# Reading a nanobody interface on a RidA family protein

A lysine on one of the target's helices offers a positive charge beside a patch of valines and a run of acidic residues. This is the site on a RidA family protein where our starting nanobody rests its CDR2 and CDR3 loops. Every structure and binding verdict here comes from computation rather than experiment.

Target: MKFVQTEKAPSAIGPYSQAAVVNGMVYTSGQIALTPQGSDELLREDVGVQAVRVLENLKAVLEEAGSSMENVVKTTIFLADMDSFGTVNEVYEKAFGDHKPARSTVAVKTLPKNALVEIDAVALLNDYSY

Starting nanobody: QVQLVESGGGSVQAGGSLRLSCAASGSTSIIAVLGWFRQAPGKEREGVAALIWGYELTYYANSVKGRFTVSLDNAKNTVYLQMNSLKPEDTALYYCAAREDFIGKLLREKTYDYWGQGTQVTVSA

Numbering is sequential along each chain and follows no antibody scheme. Every substitution is in the binder. Each mutant is made from, and compared with, the template: the best design so far.

## 1. Y55→F

In CDR2, Y55 lies against target V52, E56, V91 and A95 and hydrogen-bonds to that glutamate. If Y55→F is made, is predicted binding stronger or weaker?

Result: Much weaker, with no reliable pose. Phenylalanine lacks only the hydroxyl, so the hydrogen bond probably matters.

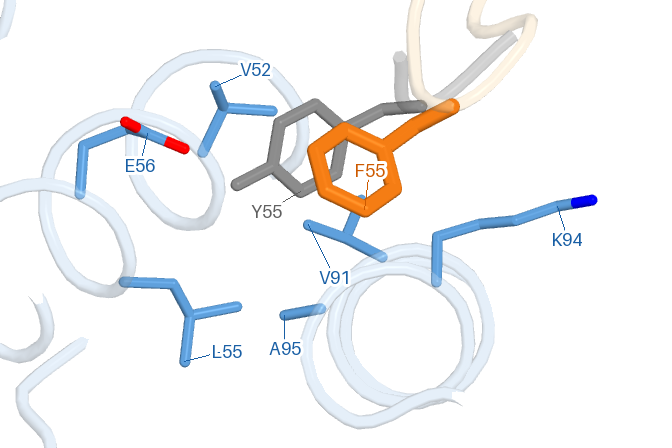
Y55→F laid onto the template's pose near target V52, E56 and V91, with the old side chain gray, the new one orange and target residues blue. Dashes in these pictures mark polar contacts in a single prediction; only those that persist from model to model count as bonds in the text.

## 2. F102→H + I103→F

In CDR3, F102 touches target V52, R53 and E56, and I103 touches T35. Could this pair weaken the predicted interaction, or might it help?

Result: Neither; it stays similar, and the template stands. H102 makes no steady contact, while F103 reaches target T35, P36 and R53. A loss and a gain may cancel.

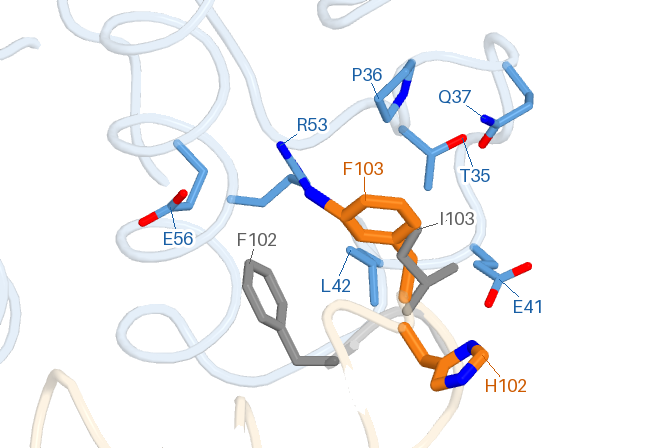
F102→H + I103→F near target T35, P36, R53 and E56.

## 3. Y55→E + F102→I

Both original rings contact target V52 and E56. Does replacing them weaken or strengthen modelled binding?

Result: It weakens greatly, and no convincing pose emerges. A carboxylate beside target E56 may be repelled, though the two substitutions cannot be separated.

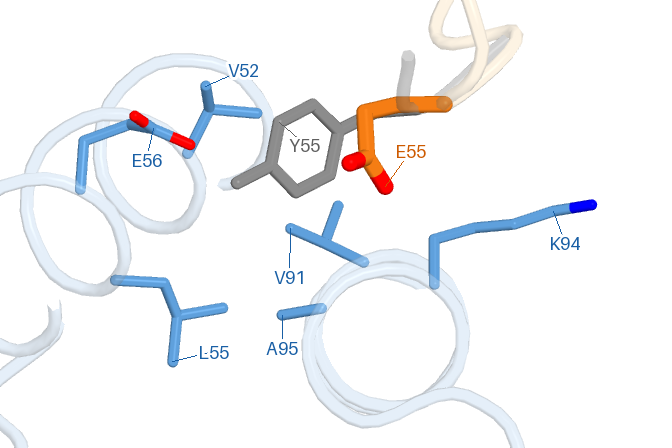
Y55→E laid onto the template's pose near target V52, E56 and K94.

## 4. I52→Q + E56→Y

In CDR2, I52 grazes target V52, and the binder's E56 forms a salt bridge with target K94. Would you expect a better or worse binder?

Result: A far worse predicted binder, with uncertain placement. Losing the charge pair or putting an amide beside valine could each be responsible.

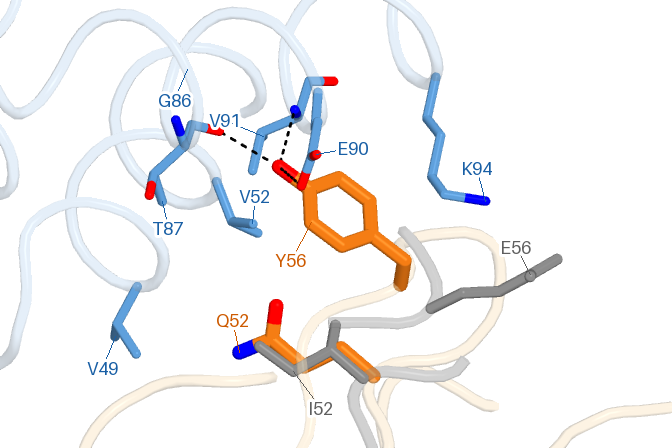
I52→Q + E56→Y near target V49, V52 and K94.

## 5. L57→A

L57 in CDR2 rests on target G48. If it becomes alanine, is predicted binding stronger or weaker?

Result: Much weaker, without a dependable pose. Glycine leaves room on a helix surface, and a methyl group is probably too small to fill it.

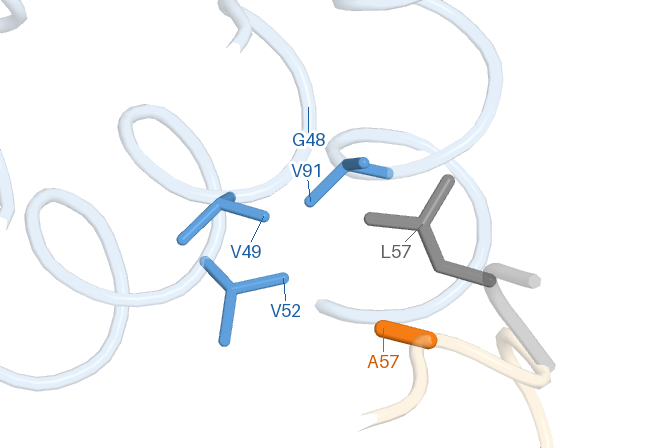
L57→A near target G48, V49 and V52.

## 6. Y55→R

Y55 combines nonpolar packing with its hydrogen bond to target E56. Could arginine weaken the predicted interaction, or might it help?

Result: It weakens sharply, and the pose is unresolved. Arginine can pair with glutamate, but its charge likely suits target V52, V91 and A95 poorly.

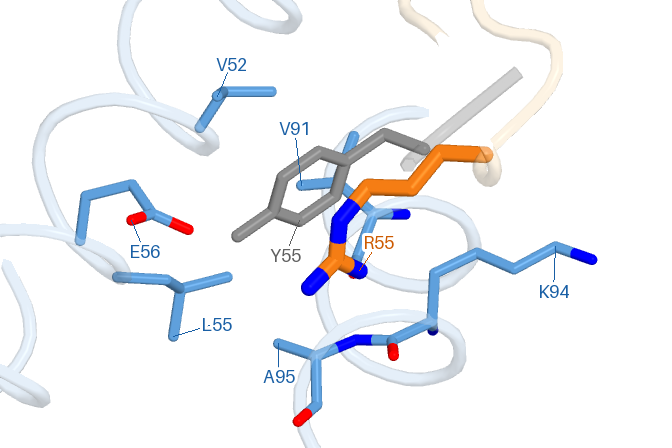
Y55→R laid onto the template's pose near target V52, E56, V91 and A95.

## 7. I52→W

Binder I52 only brushes target V52. Does tryptophan weaken or strengthen modelled binding?

Result: It weakens greatly, leaving no trustworthy pose. Light contact need not mean spare room; the indole may crowd the interface or disturb CDR2.

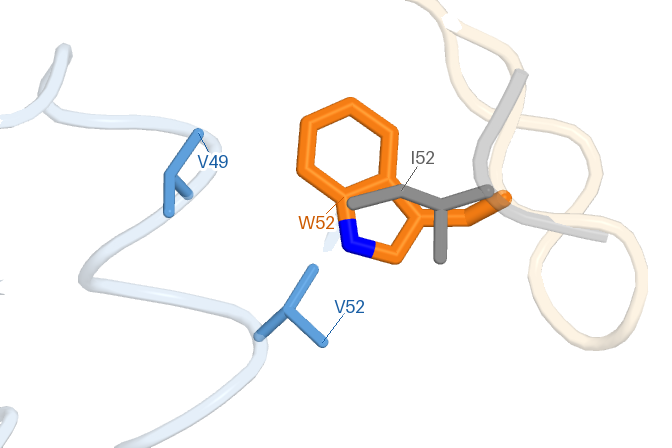
I52→W near target V49 and V52.

## 8. F102→L

F102 lies across target V52, R53 and E56. Would you expect leucine to make a better or worse binder?

Result: A better predicted binder, which becomes the template. L102 meets target L42, V49 and V52, a more uniformly nonpolar set that plausibly suits an aliphatic chain. Binder E56 also gains packing against target K94.

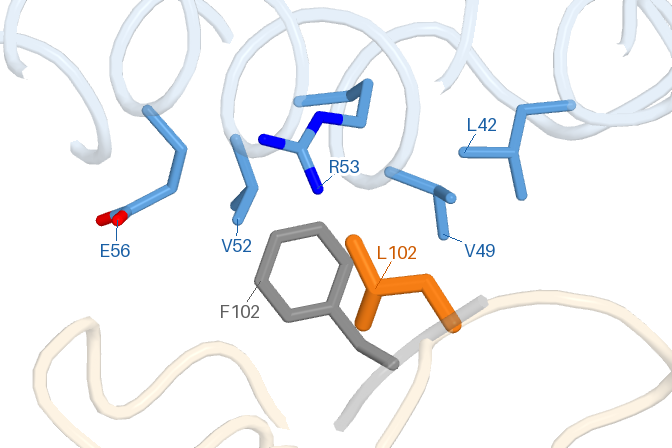
F102→L near target L42, V49, V52 and R53.

## 9. Y55→G + L106→F

Y55 spans target V52, E56, V91 and A95, while L106 in CDR3 skims V49. If both are replaced, is predicted binding stronger or weaker?

Result: Much weaker, with no credible pose. Removing the tyrosine side chain could explain this, so we learn little about F106.

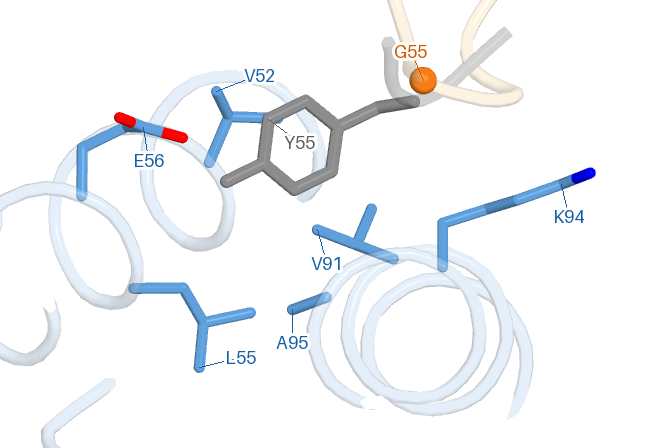
Y55→G laid onto the template's pose near target V52, E56 and V91.

## 10. Y55→T + K105→I

Y55 hydrogen-bonds to target E56, and K105 in CDR3 forms a salt bridge with target E45. Could this pair weaken the predicted interaction, or might it help?

Result: It weakens sharply, and placement is uncertain. Threonine's hydroxyl probably falls short, and isoleucine cannot pair with a charge. Either loss may contribute.

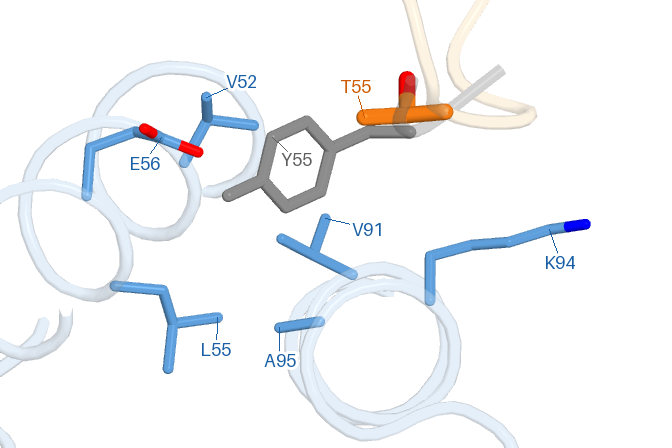
Y55→T laid onto the template's pose near target V52, E56 and V91.

## 11. G54→I

G54 in CDR2 makes only glancing contact with target K94. Does isoleucine weaken or strengthen modelled binding?

Result: It strengthens, and I54 joins L102 in the template. I54 itself still just grazes K94. Binder L57 gains target V49, binder Y59 moves its hydrogen bond and packing from target D46 to E45, and L102 loses target L42. The benefit may be indirect, perhaps through a stiffer loop.

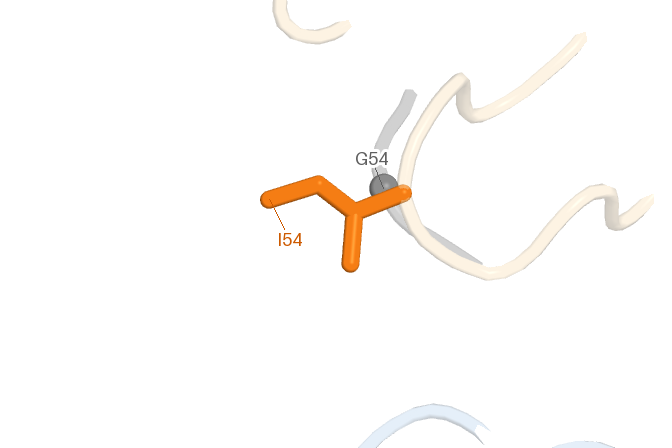
G54→I, with no target residue close enough to be drawn.

## 12. D101→E

D101 in CDR3 has no steady target contact. Would you expect glutamate to make a better or worse binder?

Result: A far worse predicted binder. E101 makes no steady contact either, yet binder Y59 loses packing on target E45 and V49, and K105 on target E41. Direct contacts do not explain this; aspartate may help shape the loop.

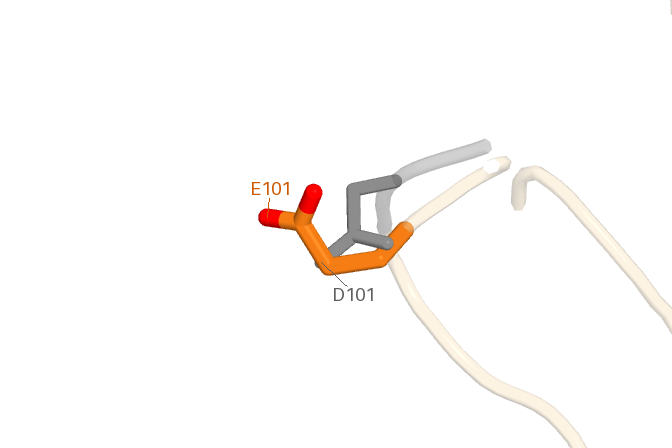
D101→E, with no target residue close enough to be drawn.

## 13. L57→F + L102→I

In the current template, L57 touches target G48 and V49, and L102 touches target E56. If both are replaced, is predicted binding stronger or weaker?

Result: Stronger, and both substitutions enter the template. The pose shifts: F57 covers target G48, V49, T87 and V91, and I102 meets L42. Binder I52, I54 and Y55 gain target V49, E56 and L55 respectively, while Y59 gives up target E45 and V49. The ring seems to bridge two helices, but this mutant alone cannot assign credit.

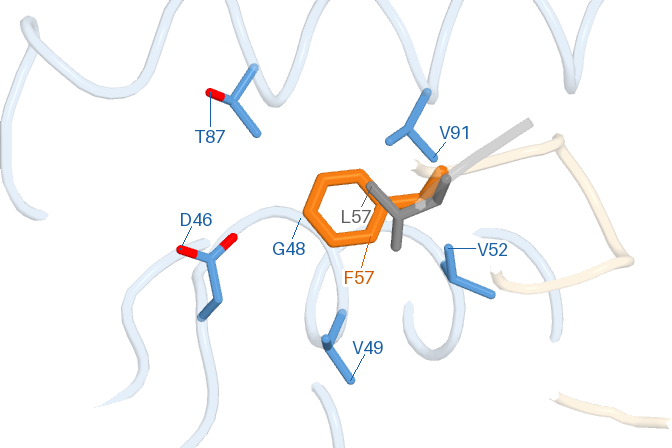
L57→F near target G48, V49, T87 and V91.

## 14. I54→R + Y55→F

I54 rests on target E56. Y55 hydrogen-bonds to it and also contacts target V52, L55, V91, K94 and A95. Could this pair weaken the predicted interaction, or might it help?

Result: It weakens greatly. R54 forms a salt bridge with target E56, but F55 loses the hydrogen bond, L55 and K94. As the pose shifts, binder I52, F57 and I102 lose target V49, T87 and L42 respectively. The new charge pair apparently cannot offset these losses.

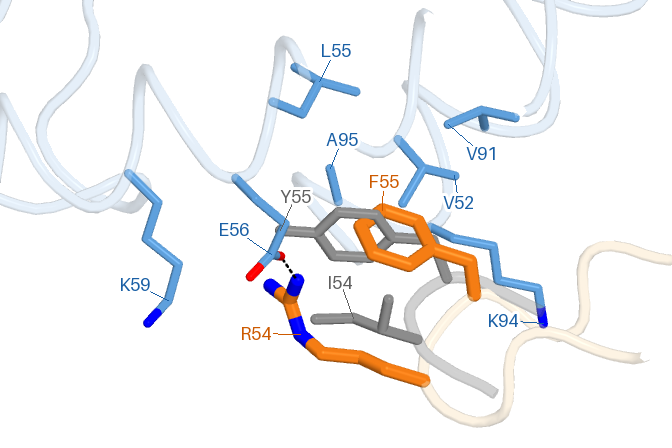
I54→R + Y55→F near target L55, E56 and K94.

## 15. F57→L

F57 spans target G48, V49, T87 and V91. Does leucine weaken or strengthen modelled binding?

Result: It weakens. L57 keeps only G48 and V49, the pose shifts, and the contacts that binder I52, I54 and Y55 gained in mutant 13 disappear. Because I102 stays, this isolates a benefit from F57, likely its longer reach.

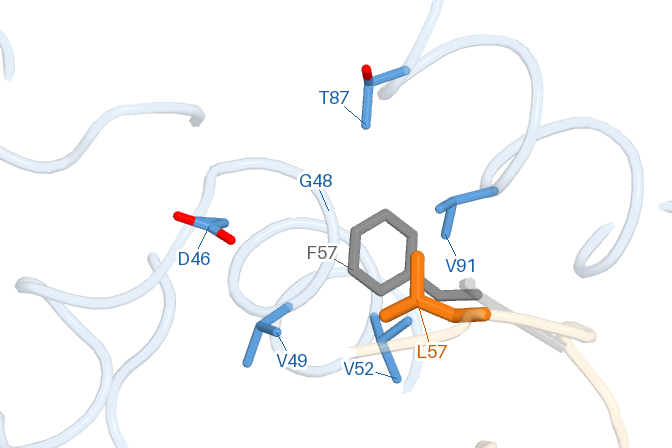
F57→L near target G48, V49, T87 and V91.

## 16. I103→F

I103 now sits against target E41 and L42. Would you expect phenylalanine to make a better or worse binder?

Result: A far worse predicted binder. F103 merely brushes target L42 and R53, and binder I52, I54 and Y55 again lose their added contacts. Mutant 2 tolerated this ring alongside H102, so its fit probably depends on neighbors and pose.

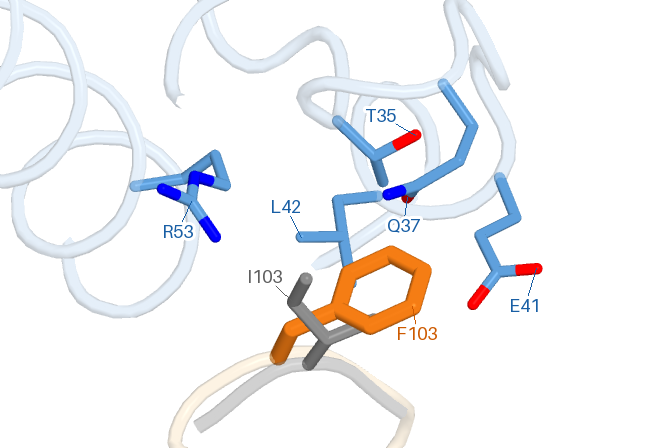
I103→F near target E41, L42 and R53, with the old binder laid onto the new pose.

## 17. Y55→L

Y55 touches target V52, L55, V91, K94 and A95 and hydrogen-bonds to target E56. If it becomes leucine, is predicted binding stronger or weaker?

Result: Weaker. Leucine keeps all these partners except the glutamate, and binder G104 gains a backbone hydrogen bond to target E45. Nonpolar packing seems to do only part of tyrosine's job.

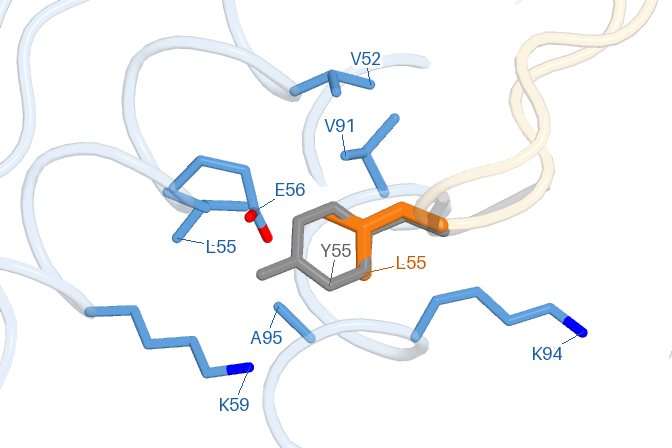
Y55→L near target V52, E56, V91 and A95.

## 18. L106→M

L106 now packs against target V49. Could methionine weaken the predicted interaction, or might it help?

Result: It weakens. M106 hardly reaches V49, binder I52 and F57 lose that valine too, and I103 loses target L42. New contacts, including I102 with V49, apparently do not compensate. Branched leucine may hold this cluster together better than a flexible chain.

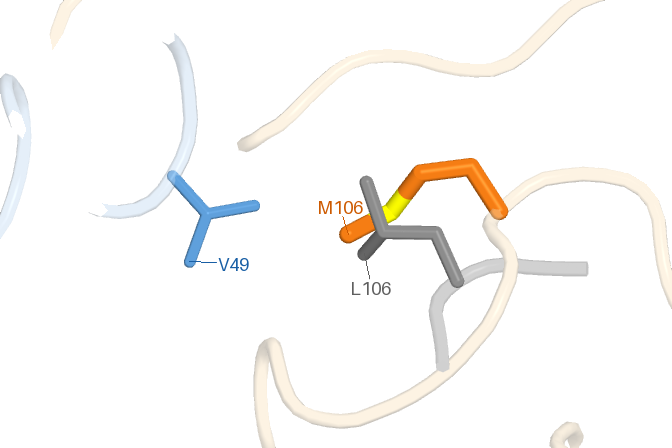
L106→M near target V49.

## What this target wants

The best design is mutant 13, carrying G54→I + L57→F + F102→I relative to the start. Its predicted binding is far better than the starting nanobody's, with moderate confidence in the interface.

Final nanobody: QVQLVESGGGSVQAGGSLRLSCAASGSTSIIAVLGWFRQAPGKEREGVAALIWIYEFTYYANSVKGRFTVSLDNAKNTVYLQMNSLKPEDTALYYCAAREDIIGKLLREKTYDYWGQGTQVTVSA

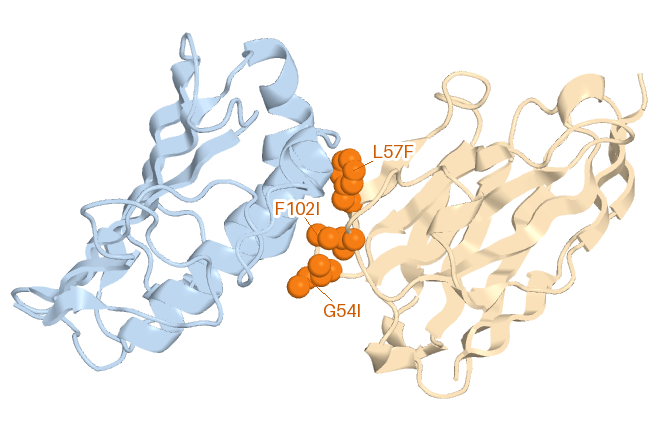
The final complex, with the target pale blue, the binder pale orange and side chains that differ from the start as orange spheres.

The predictions favor a nonpolar core built around CDR2. Binder position 55 wants tyrosine, which packs among target V52, L55, V91 and A95 while hydrogen-bonding to target E56. Position 57 does best with phenylalanine, reaching from target G48 and V49 to T87 and V91. Branched aliphatic side chains suit binder positions 52, 54, 102, 103 and 106, which meet target V49, V52, L42 and the glutamates E41 and E56.

The favored design also keeps two salt bridges, binder E56 to target K94 and binder K105 to target E45, though neither is tested alone.

The predictions argue against replacing binder Y55, shrinking position 57, placing tryptophan at 52 or methionine at 106, and using phenylalanine at 103 in the final setting. They also favor keeping D101, even though it has no steady contact with the target.